# Nanobody mutations against a Rotaria protein-disulfide reductase

The target was a protein-disulfide reductase from Rotaria, possibly a single domain of it.

Target sequence: MATKFRDLLGESLLEVNTDQTSETYRKVPTSELENKVVAIYFSAHWCGPCQNFTPKLADCYMNVQSELHDRFDIVFVSSDNDEKSFEEYFQTMPWKAIPYSGSLMFLSIK

Starting nanobody, numbered sequentially rather than by an antibody scheme: EVQLVESGGGLVQAGGSLRLSCAASGFSVRTARTTWYRQAPGKEREWVAAIIFFDRTDYADSVKGRFTISRDNSKNTVYLQMNSLKPEDTAVYYCNVYVLIPGGGIQDYWGQGTQVTVSS

The predicted pose of the binder on its target:
């Protein structure tokens, strides 16, 4: 079960951080998804409907997390055109993401 | 349409307290990163405190234990409670918001600032 997420999403995921450093996210092991129902969110900052949806999804996610105590998570897979756009967009998300390099690999698999 | 209005600044004696407010309109503070900065005359703008999702917070070392950032989602307002104030806390305090605006993309907004003056 644990290796299933690792095989699909890679060894590490990102989370947004509060640190005052130049890096506003941190790496966490993909094993943090163990025993959770995981939704995969394909999105990009240039997508108009996504700009409207992402804040609503964030609000819903925060409500779910307070009730379900980490039984559910979301992983963002970016279709952004460059890493800067990915990083800017991810800062608005309270969930996890695969690194941008992993998003390119993920999306190339048919 | 997005506005940030800081208030609560003023003149206070050393050791005193003030509570700053950053009232937001045009977006929800619940899903935004809100940061307080300050700038004293002749100095660079200094990061003070931030609040993000799930009320996760962080503080500059110079204010830890004295300042508390908090959020009231029903009033769409972020606060900075400043206790045990020192003359070196004298500055203009700004709130900054990093937020996704539908139709506008990712935006970085600043308030007008509120003056805090701590006399010795």
């Amino acid at each position: 079960m644990a290796t299933k997420f690792r095989d699909l999403l890679g060894e590490s995921l990102l989370e947004v951080n509060t640190d005052q450093t130049s890096e506003t996210y941190r790496k966490v092991p993909t094993s943090e998804l163990e025993n959770k129902v995981v939704a995969i969110y394909f999105s990009a900052h240039w997508c108009g409907p996504c700009q409207n949806f992402t804040p609503k999804l964030a609000d819903c996610y925060m409500n779910v997390q307070s009730e379900l105590h980490d039984r559910f998570d979301i992983v963002f897979v970016s279709s952004d055109n460059d890493e800067k756009s990915f990083e800017e967009y991810f800062q608005t998300m309270p969930w996890k993401a695969i690194p941008y390099s992993g998003s390119l690999m993920f999306l190339s698999i048919k | 349409e997005v506005q940030l209005v800081e208030s609560g600044g003023g003149l206070v004696q050393a050791g005193g307290s003030l509570r700053l407010s950053c009232a937001a309109s045009g977006f929800s503070v619940r899903t935004a990163r809100t940061t307080w900065y300050r700038q004293a005359p002749g100095k660079e703008r200094e990061w003070v405190a931030a609040i993000i999702f799930f009320d996760r917070t962080d503080y500059a070392d110079s204010v830890k234990g004295r300042f508390t950032i908090s959020r009231d989602n029903s009033k769409n307002t972020v606060y900075l409670q400043m206790n045990s104030l020192k003359p070196e806390d004298t500055a203009v305090y700004y709130c900054n918001v990093y937020v996704l605006i539908p139709g506008g993309g990712i935006q970085d907004y600043w308030g007008q600032g509120t003056q805090v003056t701590v006399s010795s």

All structures and binding effects here are model predictions, and experiments might show otherwise.

## The CDR3 flank and the Met62 patch

The first mutant, I106A in CDR3, was predicted to be helpful. Ile106 had packed against the target's Glu88 and Tyr89. Alanine gave up that packing, and its backbone formed a hydrogen bond to the target's His45 instead. A smaller side chain may have let the loop settle where its main chain could reach the histidine. This mutant became the working design.

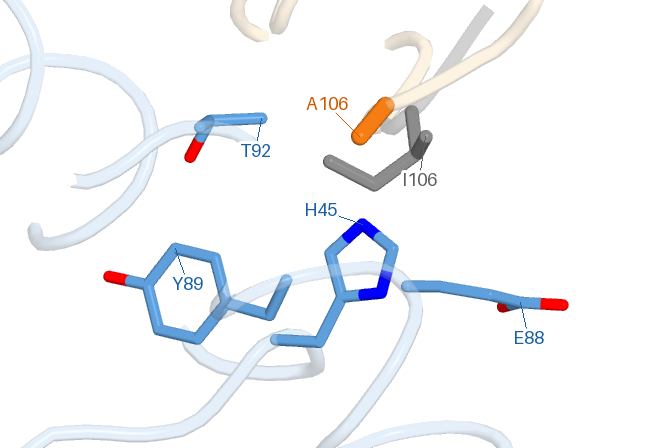
I106A beside the target's His45, Glu88 and Tyr89, with the old side chain in gray, the new one in orange and target residues in blue. Dashes in these pictures mark polar contacts in a single prediction; the description keeps to bonds found in a majority of the models.

Combining F54L in CDR2 with I101L in CDR3 sent computed binding sharply down. The nanobody took a different pose, in which Leu54 lay on the target's Pro55 and Thr92, whereas Phe54 had rested against Tyr61, Met62 and Gln65. Ile101 had only grazed the target's Gln51, and Leu101 made no lasting contact. Losing the broad aromatic face at position 54 was a plausible cause, but the mutations were not separated. Neither was kept.

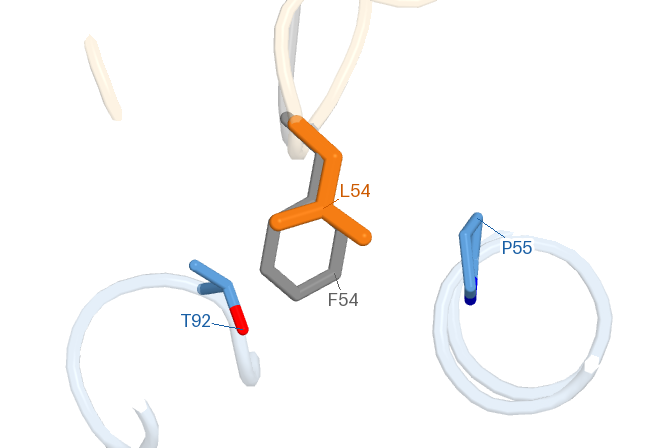
F54L near the target's Pro55 and Thr92, with the old binder laid onto the new pose.

T31R, in CDR1, was predicted to be very harmful. In the working design, Thr31 sat lightly against the target's Pro55, Ala58, Asp59 and Met62. Arg31 ended up on the target's Val16, with the nanobody docked differently. Although the nearby Asp59 might have looked like a partner for arginine, there was probably too little room for so long a side chain in the original pose. Threonine stayed.

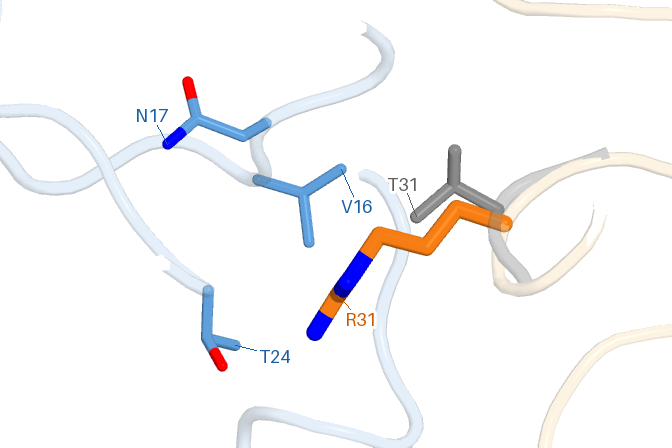
T31R with the target's Val16, Asn17 and Thr24, the old binder laid onto the new pose.

## Around Thr18 and the Glu88–Pro94 stretch

Computed binding went up with D58N in CDR2 and G104R in CDR3, made together. Asp58 had packed on the target's Thr18 while holding its negative charge close to the target's Asp19. Asparagine, nearly the same shape but neutral, kept the packing without that repulsion. Arg104, like the glycine before it, merely brushed the target's Gln51. Charge relief was the more visible explanation, though neither mutation was tested alone. Both joined I106A in the working design.

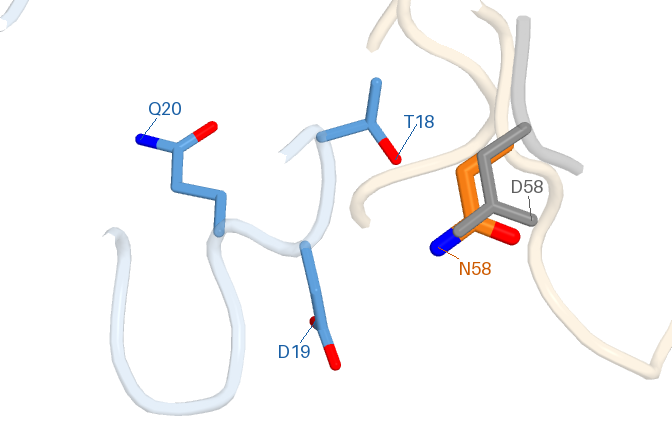
D58N next to the target's Thr18, Asp19 and Gln20.

The CDR3 mutation Y98F was predicted to be harmless, with no clear gain. Tyr98 had hydrogen-bonded to the backbone of the target's Glu88 and packed on Gln91 and Thr92. Phenylalanine, lacking the hydroxyl, lost the bond but packed on all of these residues. The ring therefore seemed to matter more than its polar tip. The working design retained tyrosine.

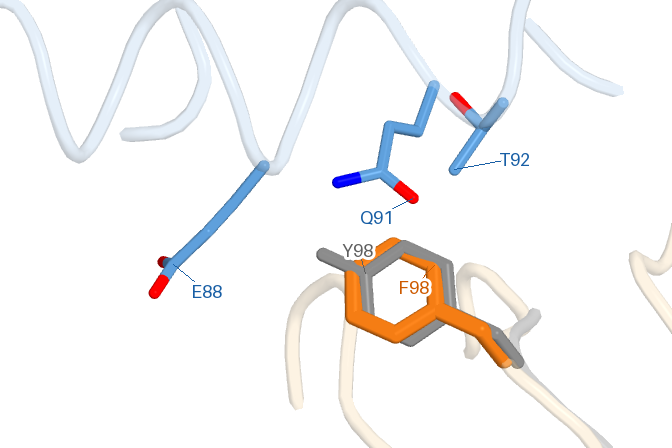
Y98F against the target's Glu88, Gln91 and Thr92.

A mutant pairing F53W in CDR2 with R104K in CDR3 left computed binding about level. Phe53 had covered the target's Met62, Thr92, Met93 and Pro94. The larger tryptophan kept the Thr92–Pro94 stretch and exchanged Met62 for Val16, while the binder's Thr31 picked up packing on Met62. Lys104 stayed as marginal to the target's Gln51 as arginine had been. This largely nonpolar patch appeared to accept either ring, and the pair was not adopted.

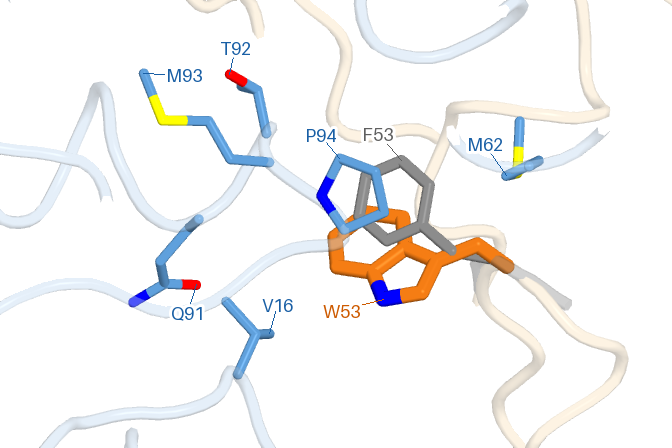
F53W among the target's Val16, Met62, Thr92, Met93 and Pro94.

## Along the helix from Gln51 to Gln65

With L100N in CDR3, computed binding went down. Leu100 had nestled among the target's Gln51, Thr54, Pro55, Tyr89 and Thr92. Asparagine hydrogen-bonded to Gln51 and still touched Pro55 and Thr92, but lost Thr54 and Tyr89. The binder's Pro102 and Gly103 also lost their hold on Gln51.

Elsewhere, the binder's Phe54 gained the target's Pro94, and its Arg56 moved away from the like-charged target residue Arg26, yet the balance remained unfavorable. A polar amide was probably a poor substitute for a leucine that both filled this site and positioned the loop. Leucine was retained.

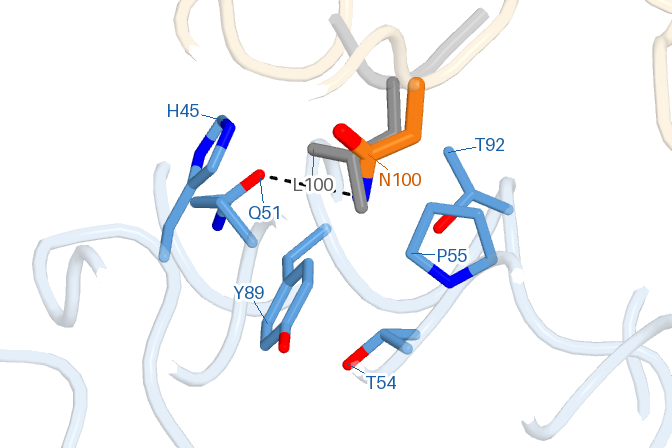
L100N amid the target's Gln51, Thr54, Pro55, Tyr89 and Thr92.

R30L in CDR1 was predicted to be harmful. Arg30 had formed a salt bridge with the target's Asp59, hydrogen-bonded to Asn63 and packed on Met62. Leucine preserved only the Met62 packing, and the binder's Tyr98 slipped off the target's Thr92. Arginine offers a hydrocarbon stem and a charged tip, and this site apparently used both, so the mutation was dropped.

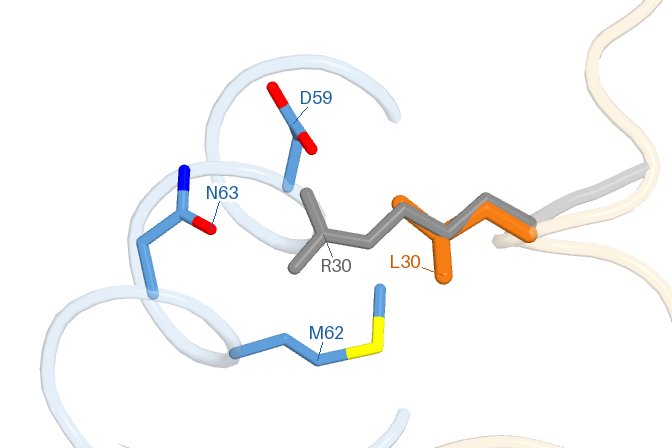
R30L beside the target's Asp59, Met62 and Asn63.

Together, F53K in CDR2 and Y98T in CDR3 drove computed binding far down. The mutant could not be placed on the target with confidence, so no new contacts could be read. It lacked both the Phe53 ring that had covered the target's Met62 and Thr92–Pro94 and the Tyr98 ring that had met Glu88, Gln91 and Thr92. A charge on a nonpolar patch could have been costly, as could a threonine too short to replace a ring. Their shares were unknown, and both were discarded.

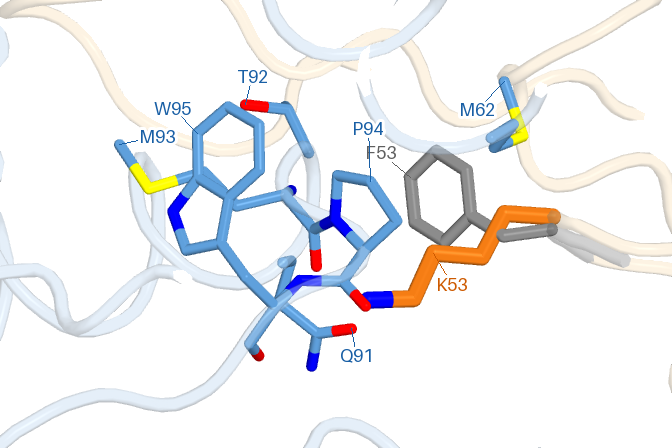
F53K near the target's Met62, Thr92, Met93 and Pro94, with the mutant laid onto the earlier design's pose.

G103Y, in CDR3, was predicted to be harmless but no improvement. Gly103 had made a backbone hydrogen bond to the target's Gln51. Tyrosine kept it and added packing on the target's Gly48, Pro49 and Asn52. There was evidently room for a ring, though the contacts did not explain why the extra packing earned nothing. Glycine remained in the working design.

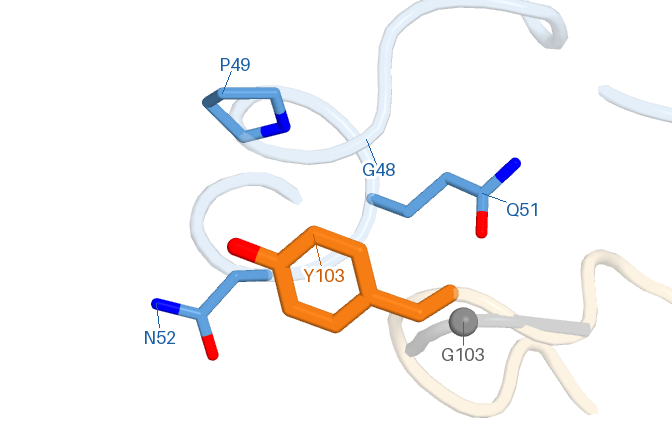
G103Y with the target's Gly48, Pro49, Gln51 and Asn52.

The mutant carrying R33Y in CDR1 and L100M in CDR3 suffered a large drop in computed binding. Arg33 had hydrogen-bonded to the target's Gln91 and to the backbone of Asn17. Tyrosine kept the Asn17 bond and packed on Val16, but lost Gln91. Met100 reproduced leucine's contacts apart from the target's Thr54, and the binder's Tyr98 came away from Thr92.

Arginine's link between separate stretches of the target may have mattered, as may leucine's branched shape. The modest contact changes did not fully account for the size of the drop, and neither mutation was carried forward.

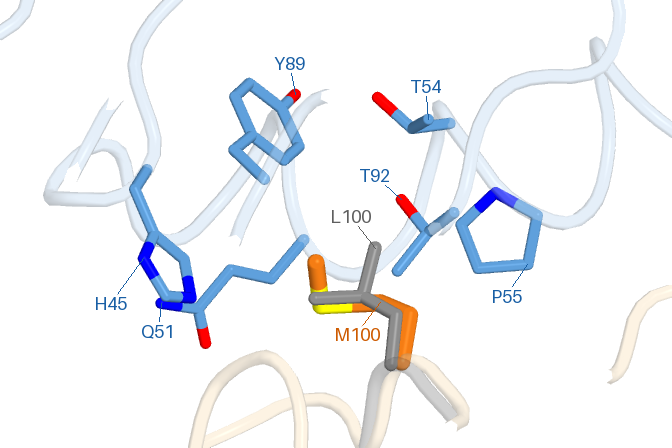
L100M among the target's Gln51, Thr54, Pro55, Tyr89 and Thr92.

F54Y in CDR2, made with P102A in CDR3, was predicted to be harmful. Tyr54 touched only the target's Met62, losing phenylalanine's packing on Tyr61 and Gln65. Ala102 met the target's Gln51 and Asn52 just as proline had. The contacts pointed toward position 54, where the added hydroxyl may have displaced the ring, but a more flexible CDR3 could also have contributed. The working design was unchanged.

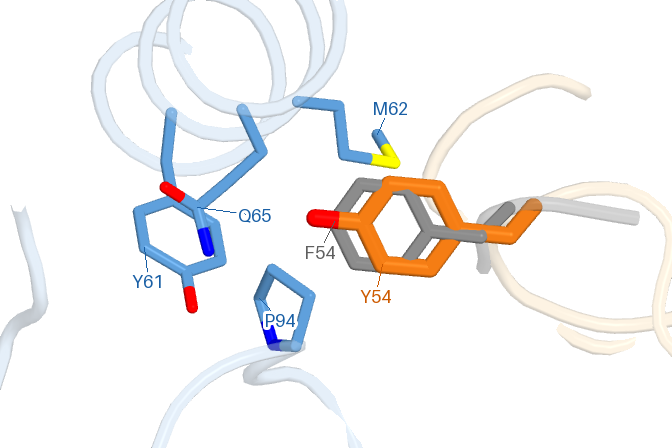
F54Y beside the target's Tyr61, Met62 and Gln65.

## The His45 and Val16–Thr18 edges

Computed binding held roughly steady with A106T in CDR3. Threonine kept alanine's backbone hydrogen bond to the target's His45 and added side-chain hydrogen bonding and packing with the same residue. Meanwhile, the binder's Tyr98 lost its packing on the target's Thr92. The result fitted the idea that position 106 mainly needed a side chain small enough to let the backbone reach His45. Alanine stayed.

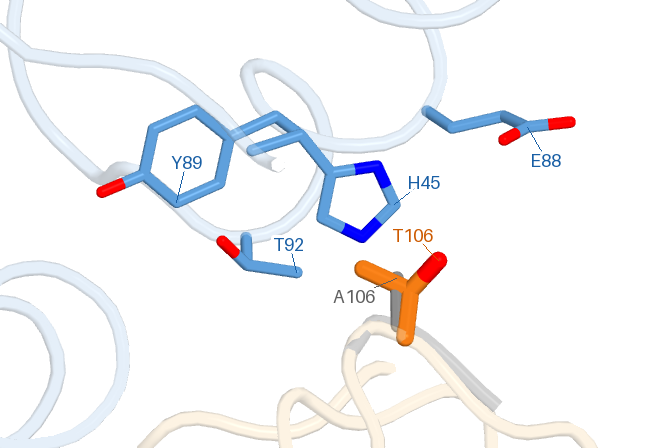
A106T near the target's His45, Glu88 and Tyr89.

N58E in CDR2 together with L100N in CDR3 was predicted to be severely harmful. Glu58 still packed on the target's Thr18. Asn100 held only the target's Pro55 and Thr92, and the binder's Pro102 and Gly103 again let go of Gln51. Pro102 gained the target's Pro55, and Arg30 gained a hydrogen bond to the backbone of Met62, without rescuing the mutant.

Because L100N alone had cost less, glutamate probably added to the damage. It returned a negative charge to the neighborhood of the target's Asp19, although no close approach between them was seen. The pair was set aside.

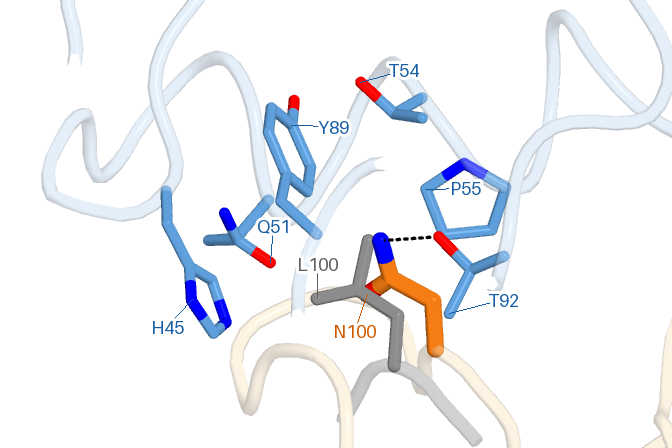
L100N, made alongside N58E, with the target's Gln51, Pro55, Tyr89 and Thr92.

R56H in CDR2 brought computed binding steeply down. Arg56 had hydrogen-bonded to the backbone of the target's Val16, despite lying near the positively charged Arg26. Histidine lost that bond and made only glancing contact with the target's Thr18. The binder's Arg30 and Thr31 gained packing on the target's Asp59, while Tyr98 lost Thr92. Arginine's reach to the backbone seemed to be worth more than any repulsion it brought, and it was kept.

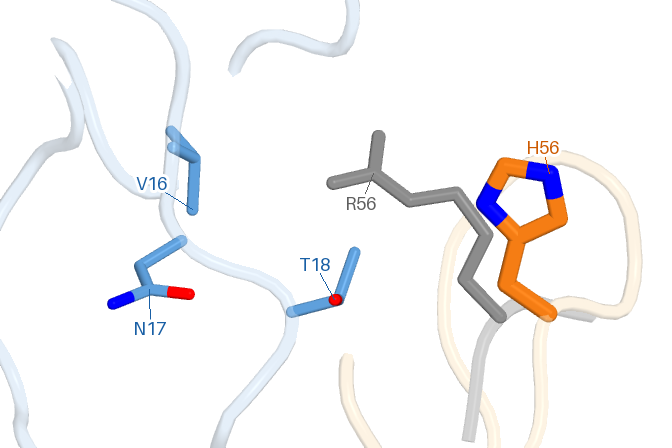
R56H near the target's Val16, Asn17 and Thr18.

A harmful effect was predicted for T35S in CDR1 combined with G105R in CDR3. Neither residue at position 35 had a stable contact with the target. Gly105 had made a backbone hydrogen bond to the target's Gln51, which arginine traded for packing on His45, a hydrogen bond to Ser85 and a salt bridge with Glu88.

The binder's Leu100 lost the target's Thr54, and Asn58 lost Thr18. Arg56 moved away from the target's Arg26 and onto Thr18, and Thr31 gained Asp59. The attractive new contacts may have pulled the interface out of register, though an effect of Ser35 on the nanobody's own structure could not be excluded. Neither mutation was kept.

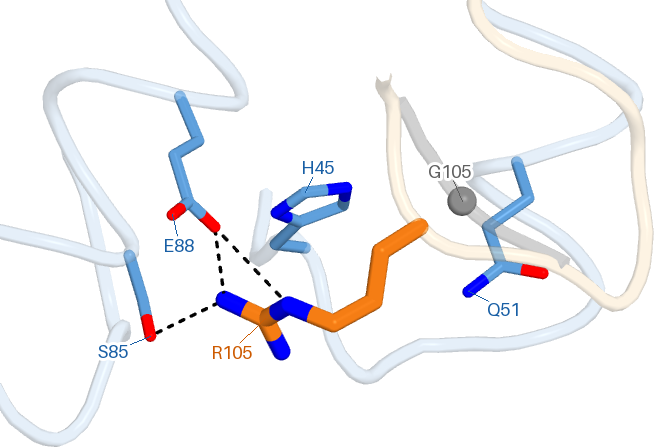
G105R among the target's His45, Gln51, Ser85 and Glu88.

Computed binding fell a long way with R56Y in CDR2. No reliable pose emerged, leaving tyrosine's contacts unknown. As with histidine, a rigid ring had replaced the flexible arginine that reached the backbone of the target's Val16. The two results suggested that rings could not take over this role, and Arg56 remained.

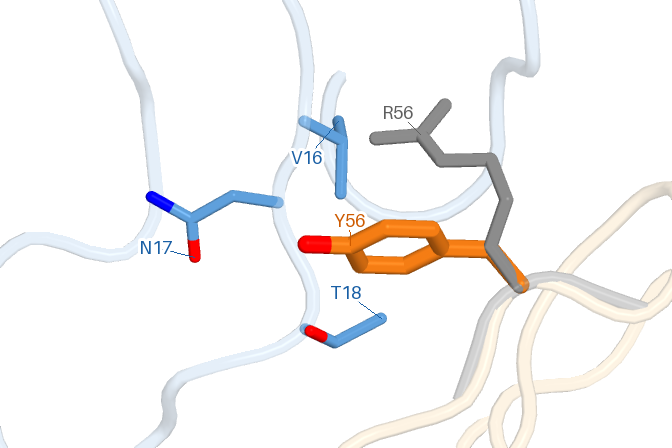
R56Y by the target's Val16, Asn17 and Thr18, with the mutant laid onto the earlier design's pose.

P102F in CDR3 was predicted to be essentially neutral. Pro102 had packed on the target's Gln51 and Asn52. Phenylalanine kept Asn52 and exchanged Gln51 for Gly48, while the binder's Gly105 lost its backbone bond to Gln51. Proline thus appeared replaceable, which lent some support to F54Y as the costly half of the F54Y and P102A pair. The mutation was not adopted.

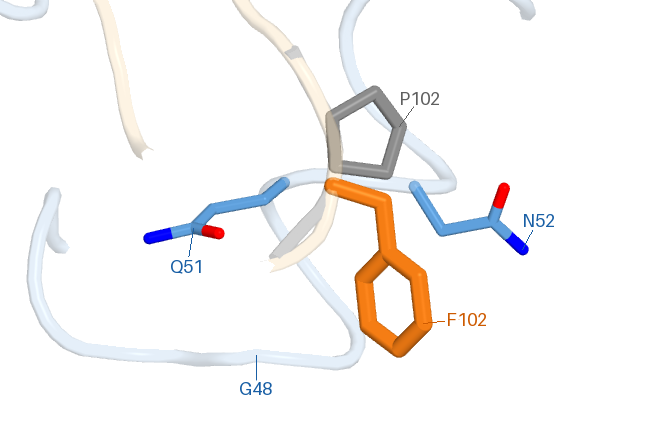
P102F beside the target's Gly48, Gln51 and Asn52.

## What this target wants from a binder

The best design was the working design carrying I106A, D58N and G104R. Its predicted binding was far better than that of the starting nanobody, and its interface was modelled with confidence.

Final sequence: EVQLVESGGGLVQAGGSLRLSCAASGFSVRTARTTWYRQAPGKEREWVAAIIFFDRTNYADSVKGRFTISRDNSKNTVYLQMNSLKPEDTAVYYCNVYVLIPGRGAQDYWGQGTQVTVSS

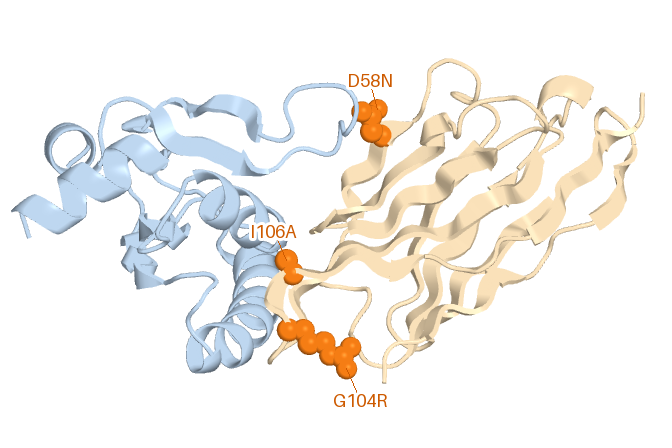
The whole final complex, with the target in pale blue, the binder in pale orange and the side chains that differ from the start as orange spheres.

The predictions favored a nonpolar center. That meant leucine at binder position 100, against the target's Thr54, Pro55 and Tyr89, and aromatic rings at 53 on Thr92–Pro94 and at 98 on Gln91 and Thr92. Phenylalanine looked best at 54, against Tyr61, Met62 and Gln65, although its replacements were only tested in pairs.

Around that center, they favored arginine at binder position 30 for the target's Asp59 and Asn63, at 56 for the Val16 backbone and, less certainly, at 33 for Asn17 and Gln91. They also favored a neutral residue at 58, near the target's Asp19, and a small one at 106, with the CDR3 backbone free to bond to His45 and Gln51. The framework residues Tyr37 and Trp47 hydrogen-bonded to the target's Gln20 but were never varied.

The changes to avoid, by these predictions, were a polar amide at binder position 100, a long charged side chain at 31, rings at 56, loss of the charged tip at 30 and probably an acid at 58. Rings at 102 and 103 were tolerated without benefit, and added contacts did not by themselves raise computed binding.